Designing a binder for an Imm30 family immunity protein: a review of the variants

Target, an Imm30 family immunity protein from Pseudomonadota: MSEEALQEALKELERKIDGGEVQEIDRVISKITLFGSASSIKPLLCLLRDDALYDEGMYSLIHAAESFDDRTYTCELLDALPTMCHTSPAWASIVIMRVLNSDSARGQLTLQARNANQDAKKSLAWLLEQINNESPAFLSKTVAPLIAAKG
Starting design, a 70-residue minibinder: MSEEERGRELSEEEILEYARAVVERARREGFRLTPQELAGLIKALRSMEKYPATPVEVVAEELFLLRRRR

The two are predicted to dock like this:
Amino acid sequence: MSEEALQEALKELERKIDGGEVQEIDRVISKITLFGSASSIKPLLCLLRDDALYDEGMYSLIHAAESFDDRTYTCELLDALPTMCHTSPAWASIVIMRVLNSDSARGQLTLQARNANQDAKKSLAWLLEQINNESPAFLSKTVAPLIAAKG
Amino acid sequence: MSEEERGRELSEEEILEYARAVVERARREGFRLTPQELAGLIKALRSMEKYPATPVEVVAEELFLLRRRR
């Protein structure tokens, strides 16, 4: 798949993502993930919307982004967080909770947060504080990433 | 770091058991899932193959977070 074909697939996905046609959404996503470019991760995450009617489509986006290795995924996730906090804060929280629930991904997030730009650090810290307020079961998992984000 | 924390593909039976537990907790919290919410829940449970099996409570927290924001 060429870069032009990737951009066309992303535009097709954007047109379809708010609909209930999950099989078509997953078909388009399969083309994107088969291409295998890390440049797809941020666009996929930035299609998340808190006002989406179909949670199934939102999870399709998340699964596609998560299909990359943890190091690559967490790097691109940090870069996307400022946008996600603006457009889809609830889904951003869920994406972070899913990372926190994996020791490997949580470790990568913590490591990379130390060196992330200030907008990414601020966004991550904000999300982690929201998670602590709403889901106290995550308190043991938010400590290290939060310290890294504030450092 | 460790591959042992990577989730595994859940069987259909396991997915149904987890879904029933979340539906029951939703009923105790005073609401009934819409078909769209149920489809999303099942999709979320299938995604656990990447990450370690998430306790029913964690999956329920994702759903309730979304519900509170709507």
């Amino acid at each position: 798949m060429s870069e032009e074909a990737l951009q066309e697939a992303l535009k097709e996905l954007e047109r379809k993502i708010d609909g209930g046609e999950v099989q078509e959404i997953d078909r388009v996503i399969s083309k994107i993930t088969l291409f295998g470019s890390a440049s797809s991760i941020k666009p996929l995450l930035c299609l998340l919307r808190d006002d989406a009617l179909y949670d199934e489509g939102m999870y399709s986006l998340i699964h596609a982004a998560e299909s990359f290795d943890d190091r690559t995924y967490t790097c691109e996730l940090l870069d996307a967080l400022p946008t996600m906090c603006h457009t889809s804060p609830a889904w951003a929280s869920i994406v972070i909770m899913r990372v926190l629930n994996s020791d490997s991904a949580r470790g990568q997030l913590t490591l990379q947060a130390r060196n992330a730009n200030q907008d990414a650090k601020k966004s991550l810290a904000w999300l982690l504080e929201q998670i602590n307020n709403e889901s106290p079961a995550f308190l043991s998992k938010t400590v290290a990433p939060l310290i890294a984000a504030k450092g | 770091m460790s591959e042992e924390e990577r989730g595994r593909e859940l069987s259909e039976e396991e997915i149904l058991e987890y879904a029933r537990a979340v539906v029951e907790r939703a009923r105790r919290e005073g609401f009934r899932l819409t078909p769209q919410e149920l489809a999303g829940l099942i999709k979320a449970l299938r995604s656990m193959e990447k990450y370690p099996a998430t306790p029913v409570e964690v999956v329920a927290e994702e759903l309730f977070l979304l519900r509170r924001r709507r």

Every structure here is computed, and each change in binding reflects how a structure prediction model scored that variant's interface; nothing was measured.

The site is a mostly helical face of the target. Acidic residues (Asp26, Asp55, Glu56, Asp70, Glu134) surround a greasier strip containing Tyr59, Trp91, Ile94, Met97 and Phe138, with Arg98 and His63 close by. The starting binder met it with its second helix, the loop after it, and its third helix. Lys43 paired with the target's Asp26 and Lys50 with Asp70, Tyr51 lay against Glu66, Ser102 and Ala105, and Leu65 and Leu66 covered Ala90, Trp91, Ser93 and Ile94. Arg68 and Arg69 paired with Glu134, and Arg70 with Asp55.

1. The first variant combined three swaps: glutamate 5 to arginine, leucine 65 to proline and arginine 69 to glycine. Glu5 had no steady contact, Leu65 lay on the target's Ala90 and Ser93, and Arg69 paired with Glu134. The variant was a much poorer predicted binder, and the starting design remained the working design. No reliable placement came back, so new contacts cannot be read. Proline tends to break helices, which may have hurt at position 65.

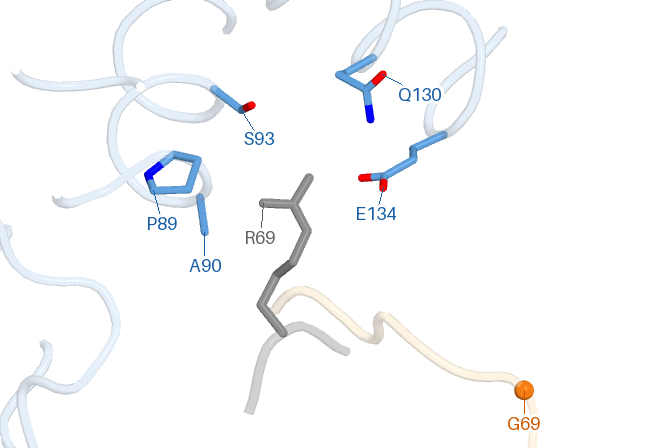
Arginine 69 to glycine, with the old side chain in gray, the new one in orange and the target's Pro89, Ala90, Ser93, Gln130 and Glu134 in blue; the variant is laid onto the earlier pose. Here and below, any dashes link polar atoms that lie close in one sampled model; a bond that most other predictions lack is treated as absent in the text.

2. Next came tyrosine 51 to arginine with leucine 66 to arginine. Tyr51 had rested on the target's Glu66, Ser102 and Ala105, and Leu66 on Trp91 and Ile94. Together the swaps were predicted to destabilize the complex severely, and the working design stood. The model could not settle the binder on the site. A likely factor is the charge placed against the nonpolar patch at position 66.

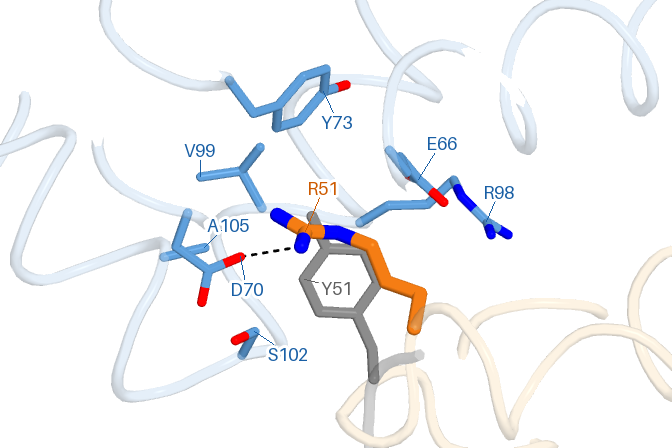
Tyrosine 51 to arginine, near the target's Glu66, Asp70, Tyr73, Arg98, Val99, Ser102 and Ala105.

3. This variant carried serine 2 to asparagine, alanine 39 to isoleucine and glutamate 61 to aspartate. Ser2 touched nothing steadily, Ala39 sat against the target's Glu56, and Glu61 hydrogen-bonded to Ser135. Affinity was expected to be greatly reduced, so none of the three was kept. The predicted placement was too uncertain to show new contacts. Aspartate is shorter than glutamate and may not have reached Ser135.

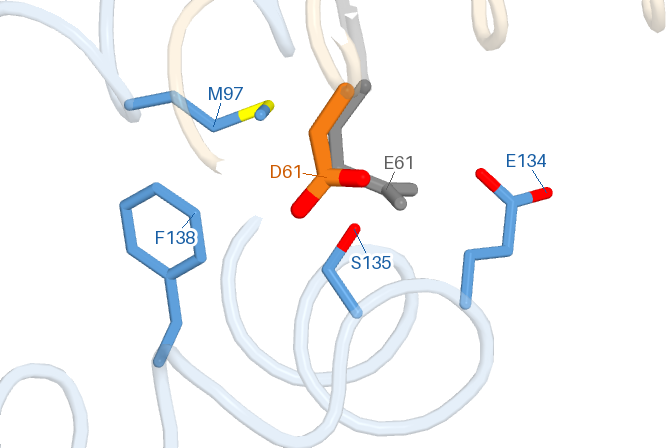
Glutamate 61 to aspartate, near the target's Met97, Glu134, Ser135 and Phe138.

4. Serine 47 to histidine, glutamate 61 to leucine and arginine 69 to lysine were tried together. Ser47 had touched the target's His63 and hydrogen-bonded to Arg98, Glu61 had bonded to Ser135, and Arg69 had paired with Glu134. The result was a far poorer predicted binder, and the starting design was retained. Again no trustworthy pose emerged. Leucine's side chain cannot replace the hydrogen bond to Ser135, one plausible contributor.

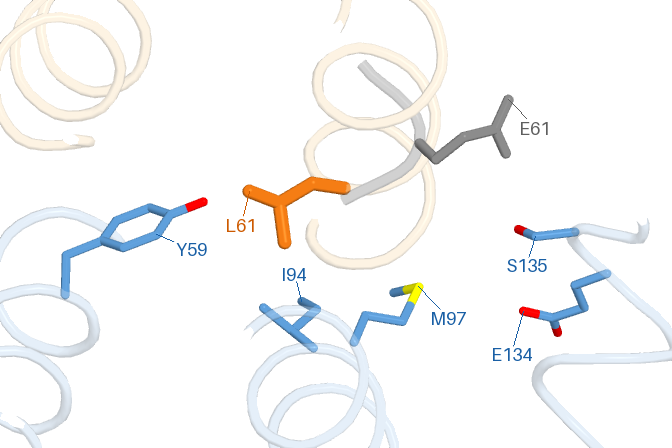
Glutamate 61 to leucine, near the target's Tyr59, Ile94, Met97, Glu134 and Ser135.

5. Four swaps in helix 3 followed: valine 59 to isoleucine, glutamate 61 to leucine, glutamate 62 to methionine and arginine 69 to lysine. Val59 had no steady contact. Glu61 bonded to the target's Ser135, Glu62 bonded to Tyr59 and lay on Ile94 and Arg98, and Arg69 paired with Glu134. The complex was predicted to be strongly destabilized, and the working design did not change. Its new arrangement was left unresolved. Replacing two acids with nonpolar side chains probably cost polar contacts.

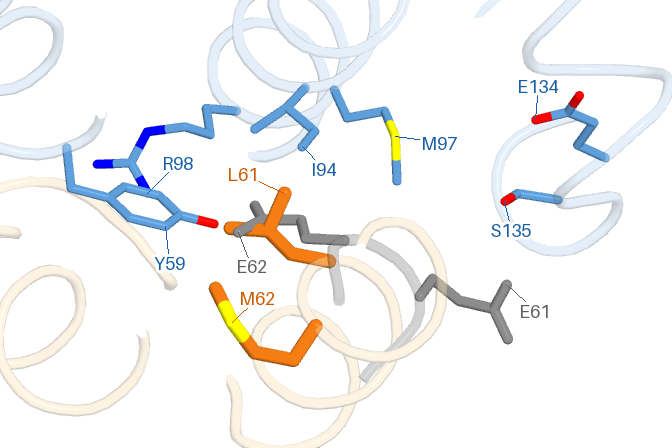
Glutamate 62 to methionine and glutamate 61 to leucine, near the target's Tyr59, Ile94, Met97, Arg98, Glu134 and Ser135, with the variant laid onto the earlier pose.

6. Alanine 39 to arginine was combined with glutamate 61 to phenylalanine and glutamate 62 to isoleucine. Ala39 lay against the target's Glu56, while Glu61 and Glu62 hydrogen-bonded to Ser135 and Tyr59. This too was expected to reduce affinity greatly, and the starting design carried on. The model offered no dependable contacts. Arginine is far bulkier than alanine and may have crowded position 39.

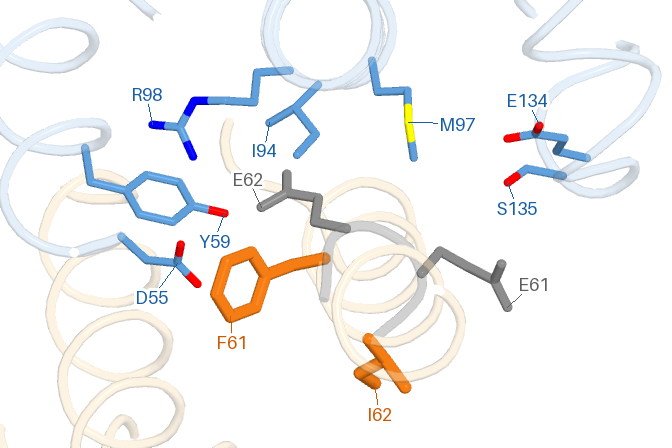
Glutamate 61 to phenylalanine and glutamate 62 to isoleucine, near the target's Asp55, Tyr59, Ile94, Met97, Arg98, Glu134 and Ser135, with the variant laid onto the earlier pose.

7. Glutamate 5 to serine was paired with arginine 70 to tyrosine. Glu5 made no steady contact, but Arg70 formed a salt bridge with the target's Asp55. The variant was a much poorer predicted binder and was set aside. Where its side chains landed could not be judged. Tyrosine is neutral, so it could not restore the charge pairing with Asp55.

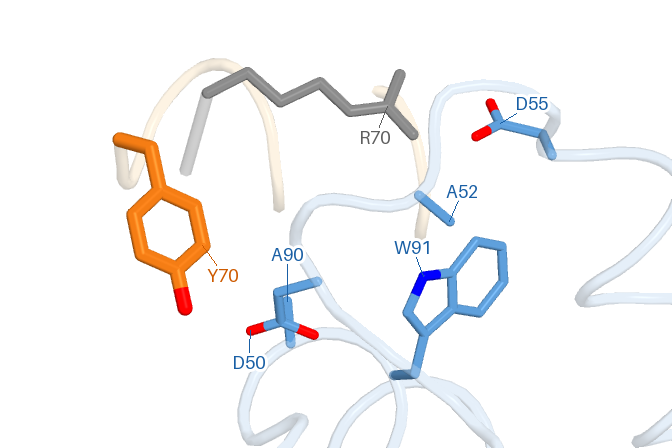
Arginine 70 to tyrosine, near the target's Asp50, Ala52, Asp55, Ala90 and Trp91, with the variant laid onto the earlier pose.

8. Here alanine 44 became aspartate, serine 47 tyrosine and glutamate 61 glutamine. Ala44 had touched the target's Tyr59, Ser47 had met His63 and Arg98, and Glu61 had bonded to Ser135. The trio was expected to enhance affinity and became the working design. Asp44 kept Tyr59, hydrogen-bonded to His63 and paired with Arg98; Tyr47 covered His63 and Glu66 and bonded to Glu66; Gln61 moved onto Phe138. Opposite charges at Asp44 and Arg98 probably helped, though the three swaps were not separated.

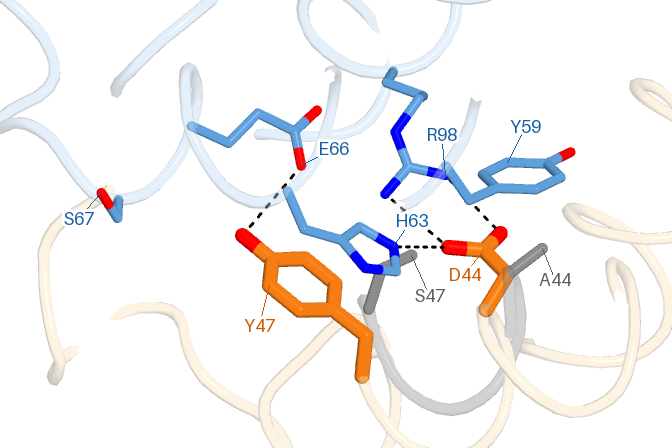
Serine 47 to tyrosine and alanine 44 to aspartate, near the target's Tyr59, His63, Glu66, Ser67 and Arg98.

9. On that new base, glutamate 5 to aspartate, glycine 40 to glutamate and valine 58 to methionine were introduced. Glu5 now hydrogen-bonded to the target's Ser102 and to the backbone of Asp103 and Ser104, despite lying near Asp70. Gly40 only grazed Asp55, Glu56 and Tyr59, and Val58 grazed Asn101. The variant was predicted to destabilize the complex badly, so the variant 8 design was kept. No clear pose was recovered. Glutamate at 40 would bring negative charge towards Asp55 and Glu56, a possible penalty.

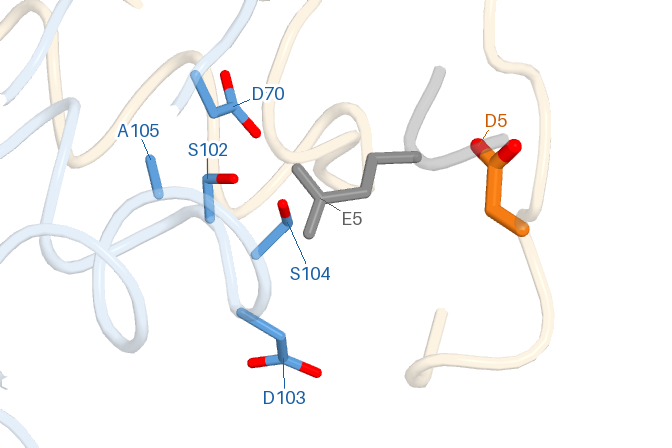
Glutamate 5 to aspartate, near the target's Asp70, Ser102, Asp103, Ser104 and Ala105, with the variant laid onto the earlier pose.

10. Lysine 43 to arginine and glutamate 62 to arginine were made together. Lys43 paired with the target's Asp26 and bonded to Ser60; Glu62 bonded to Tyr59 and paired with Arg98. Predicted affinity was essentially unchanged, and the swaps were not carried forward. Arg43 kept Asp26 and Ser60 and added a pairing with Glu56, while Arg62 lay on Ile94 and Met97 instead. Arginine preserves lysine's positive charge, which likely explains why the contacts at 43 survived.

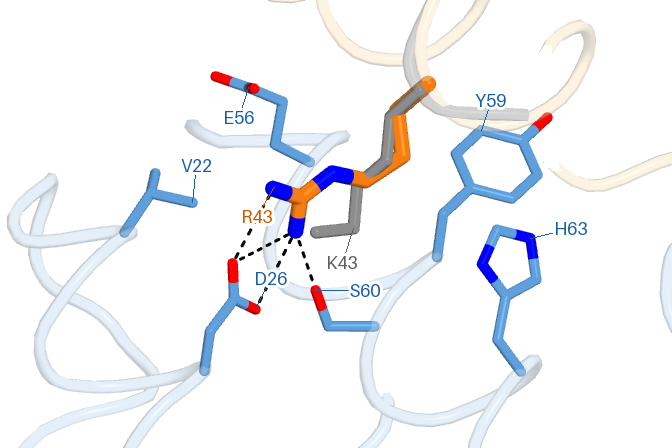
Lysine 43 to arginine, near the target's Val22, Asp26, Glu56, Tyr59, Ser60 and His63.

11. Lysine 43 to glutamate, valine 58 to isoleucine and leucine 65 to isoleucine came next. Lys43 held the target's Asp26 and Ser60, Val58 skimmed Asn101, and Leu65 covered Ala90, Ser93, Ile94 and Met97. The outcome was a drastically poorer predicted binder, leaving the variant 8 design in place. The binder was placed differently, and none of the three new side chains kept a steady contact. Reversing the charge at 43, opposite Asp26, is a likely contributor.

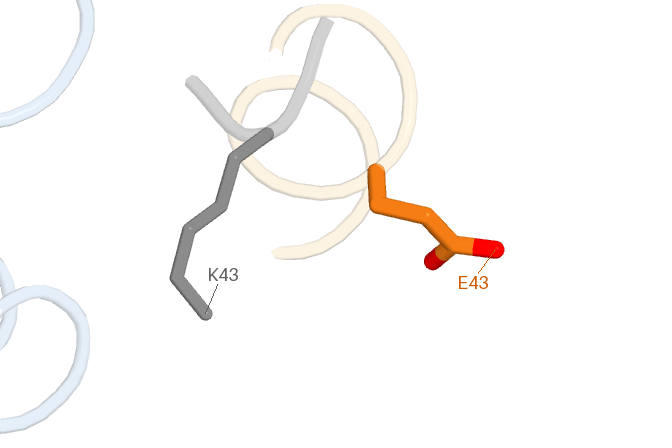
Lysine 43 to glutamate, with the old binder laid onto the new pose and no target residue close enough to be drawn.

12. Alanine 39 to histidine was joined by aspartate 44 to leucine. Ala39 lay on the target's Glu56; Asp44 touched Tyr59, bonded to His63 and paired with Arg98. Affinity was expected to fall sharply, and the working design was unaltered. New contacts could not be assigned with confidence. Leucine has no charge with which to answer Arg98, which may account for part of the loss.

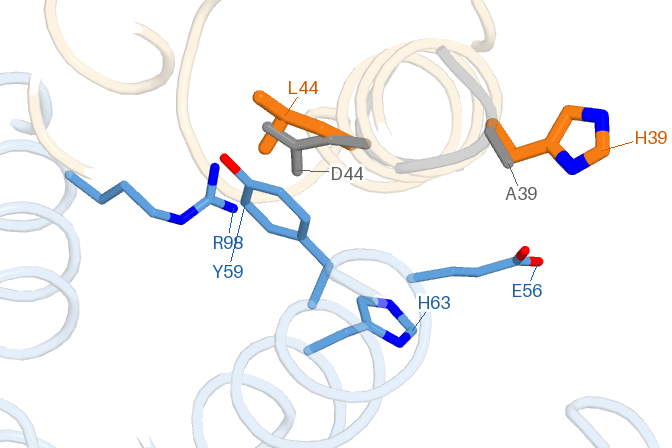
Aspartate 44 to leucine and alanine 39 to histidine, near the target's Glu56, Tyr59, His63 and Arg98.

13. Alanine 53 to glycine and valine 56 to glutamate were then tested, both at positions without steady contacts. The pair was predicted to stabilize the complex and was adopted as the working design. The binder shifted: its Glu56 lay on the target's Ala137, Lys50 gained a bond to the backbone of Phe68, and Tyr51 gained Glu66 and a hydrogen bond to Asp70. Lys43 let go of Tyr59, and Tyr47 of Glu66. These contacts do not show which swap mattered.

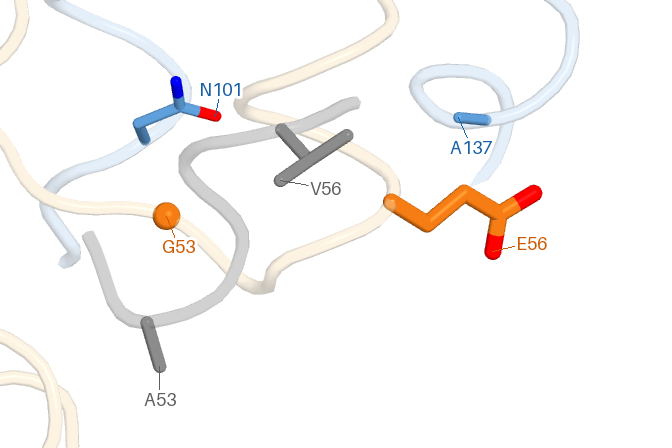
Valine 56 to glutamate and alanine 53 to glycine, near the target's Asn101 and Ala137, with the old binder laid onto the new pose.

14. Tyrosine 51 to glutamate and leucine 65 to glutamate followed. Tyr51 now touched the target's Glu66, Asp70, Tyr73, Arg98, Ser102 and Ala105 and bonded to Asp70; Leu65 lay on Trp91 and Ile94. This variant was a far poorer predicted binder, and the variant 13 design was retained. The binder's position became uncertain. A new negative charge at 51, close to Glu66 and Asp70, would be expected to repel.

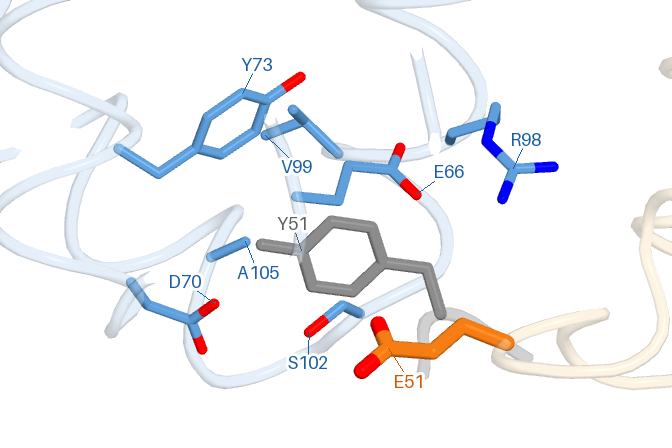
Tyrosine 51 to glutamate, near the target's Glu66, Asp70, Tyr73, Arg98, Val99, Ser102 and Ala105.

15. Lysine 43 to glutamate, tyrosine 47 to methionine and glutamate 56 to aspartate were combined. Lys43 held the target's Asp26 and Ser60, Tyr47 touched His63, and the binder's Glu56 lay on Ala137. The complex was predicted to be greatly destabilized, and the swaps were dropped. Glu43 ended beside the target's Glu56, Met47 touched Glu56, Tyr59 and His63, and Asp56 barely met Ala137. Asp44 lost its bond to His63 and drew near Asp55. Like charges facing each other at 43 probably contributed.

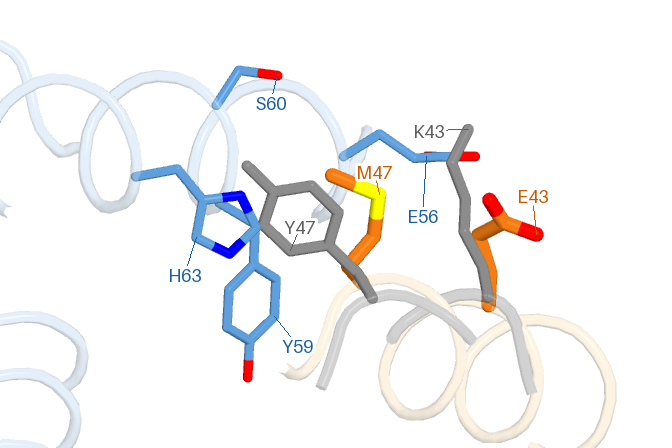
Tyrosine 47 to methionine and lysine 43 to glutamate, near the target's Glu56, Tyr59, Ser60 and His63, with the old binder laid onto the new pose.

16. Four swaps were made at once: leucine 16 to glutamate, alanine 19 to isoleucine, proline 52 to glycine and glutamate 62 to glutamine. Leu16 and Ala19 lay off the interface, Pro52 grazed the target's Asn101, and Glu62 bonded to Tyr59. The variant was a better predicted binder and became the working design. Gln62 kept the Tyr59 bond, and positions 16, 19 and 52 changed little in contact. Elsewhere, Asp44 gained His63, Tyr51's backbone bonded to Asn101, and Ala60 reached Phe138, while Gln61 lost a bond to Asn101. The contacts do not identify the swap responsible.

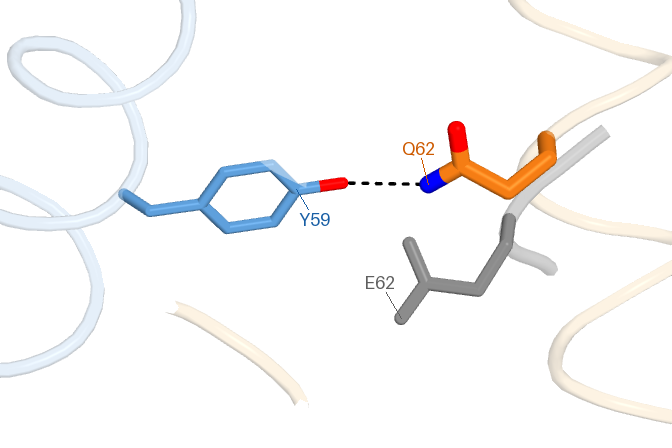
Glutamate 62 to glutamine, near the target's Tyr59.

17. Serine 2 to aspartate was tried with aspartate 44 to glutamate. Ser2 had no steady contact; Asp44 touched the target's Tyr59 and His63, bonded to His63 and paired with Arg98. The variant was expected to reduce affinity, plainly but less drastically than many before it, and the variant 16 design was kept. Glu44 preserved the bond and salt bridge but lost its packing on His63, and Gln62 lost Tyr59. The longer acid may simply fit less well.

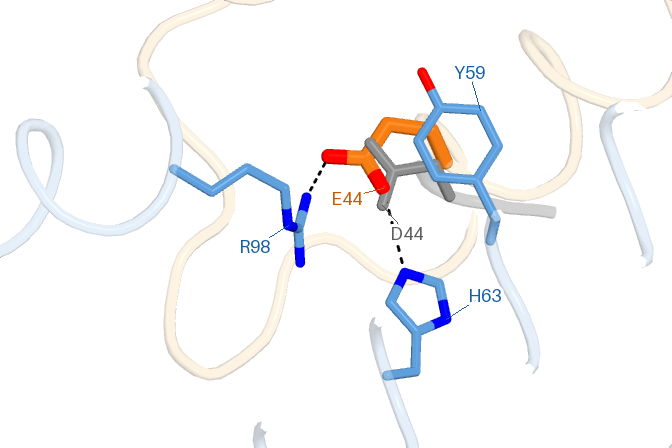
Aspartate 44 to glutamate, near the target's Tyr59, His63 and Arg98.

18. Lysine 43 to serine and lysine 50 to glutamine removed two positive charges. Lys43 paired with the target's Asp26, and Lys50 with Asp70 while bonding to the backbone of Glu66 and Phe68. A much poorer predicted binder resulted, and the working design stayed put. The pose shifted; Ser43 bonded only to Glu56, and Gln50 merely brushed Asn101. Neither neutral side chain could replace a salt bridge, a probable reason for the loss.

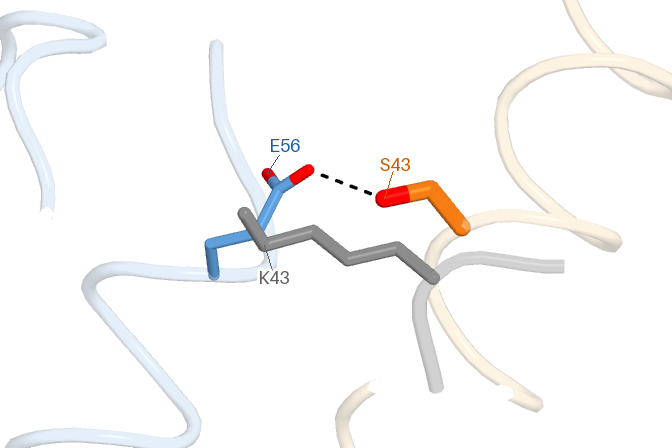
Lysine 43 to serine, near the target's Glu56, with the old binder laid onto the new pose.

19. Last, lysine 50 became methionine and glutamine 61 leucine. Lys50 had its Asp70 pairing and backbone bonds, and Gln61 lay on the target's Met97 and Phe138. Affinity was predicted to drop heavily, so neither swap was taken up. Met50 found no steady contact, Leu61 kept only Met97, and Tyr51 lost its bond to Asp70 as the pose shifted. Methionine's lack of charge probably mattered beside Asp70.

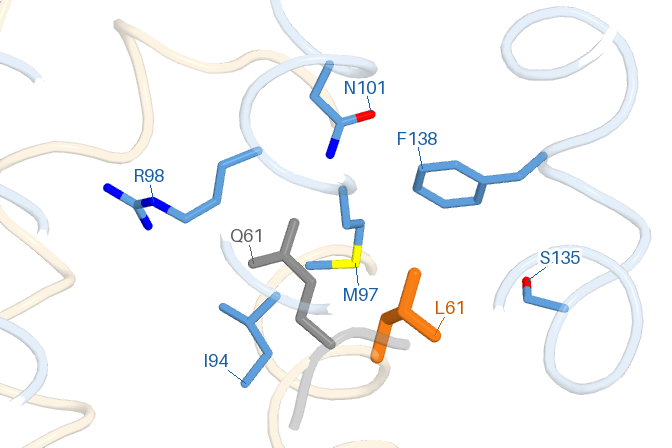
Glutamine 61 to leucine, near the target's Ile94, Met97, Arg98, Asn101, Ser135 and Phe138.

The best design overall was therefore variant 16, a far better predicted binder than the start, with a confidently modelled interface.

Final design: MSEEERGRELSEEEIEEYIRAVVERARREGFRLTPQELAGLIKDLRYMEKYGGTPEEVVAQQLFLLRRRR

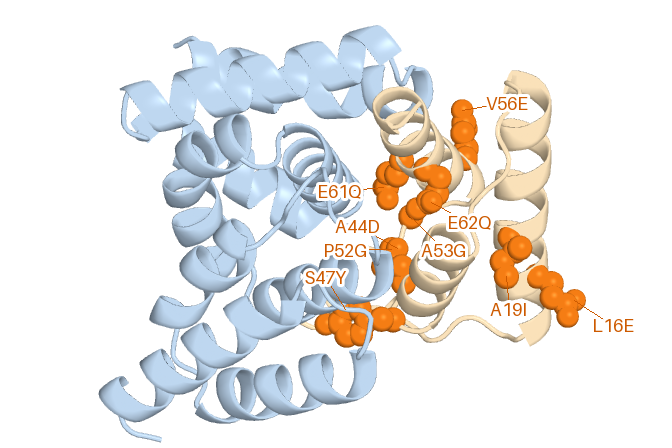
The whole final complex, with the target in pale blue, the binder in pale orange and the side chains that differ from the start as orange spheres.

What this target wants, as far as the predictions go, is charge matched to its acidic rim and a well-fitted nonpolar core. They favor a positive side chain at 43, facing Asp26: arginine held level there, while variants with glutamate or serine fared far worse. Lysine is favored at 50, beside Asp70, and tyrosine at 51. Aspartate suits 44, near His63 and Arg98; glutamate came with a plain loss and leucine with a large one. Tyrosine at 47 came in with an improvement, whereas histidine and methionine appeared only in much weaker variants.

On helix 3, the predictions favor leucine at 65 and 66 against Trp91 and Ile94, and arginines at 68 to 70 for Glu134 and Asp55. Glutamine is the best-supported choice at 61, since aspartate, leucine and phenylalanine all accompanied large losses. Position 62 looks more forgiving of polar residues: glutamine and arginine were both tolerated, but methionine and isoleucine came with losses. Alanine at 39 is best left small.

What to avoid is added negative charge near Asp26, Glu56 and Asp70, and charge or proline in the leucine patch. Because every variant combined swaps, these are leanings, not isolated effects; single swaps at 43, 50, 51 and 61 would test them most directly.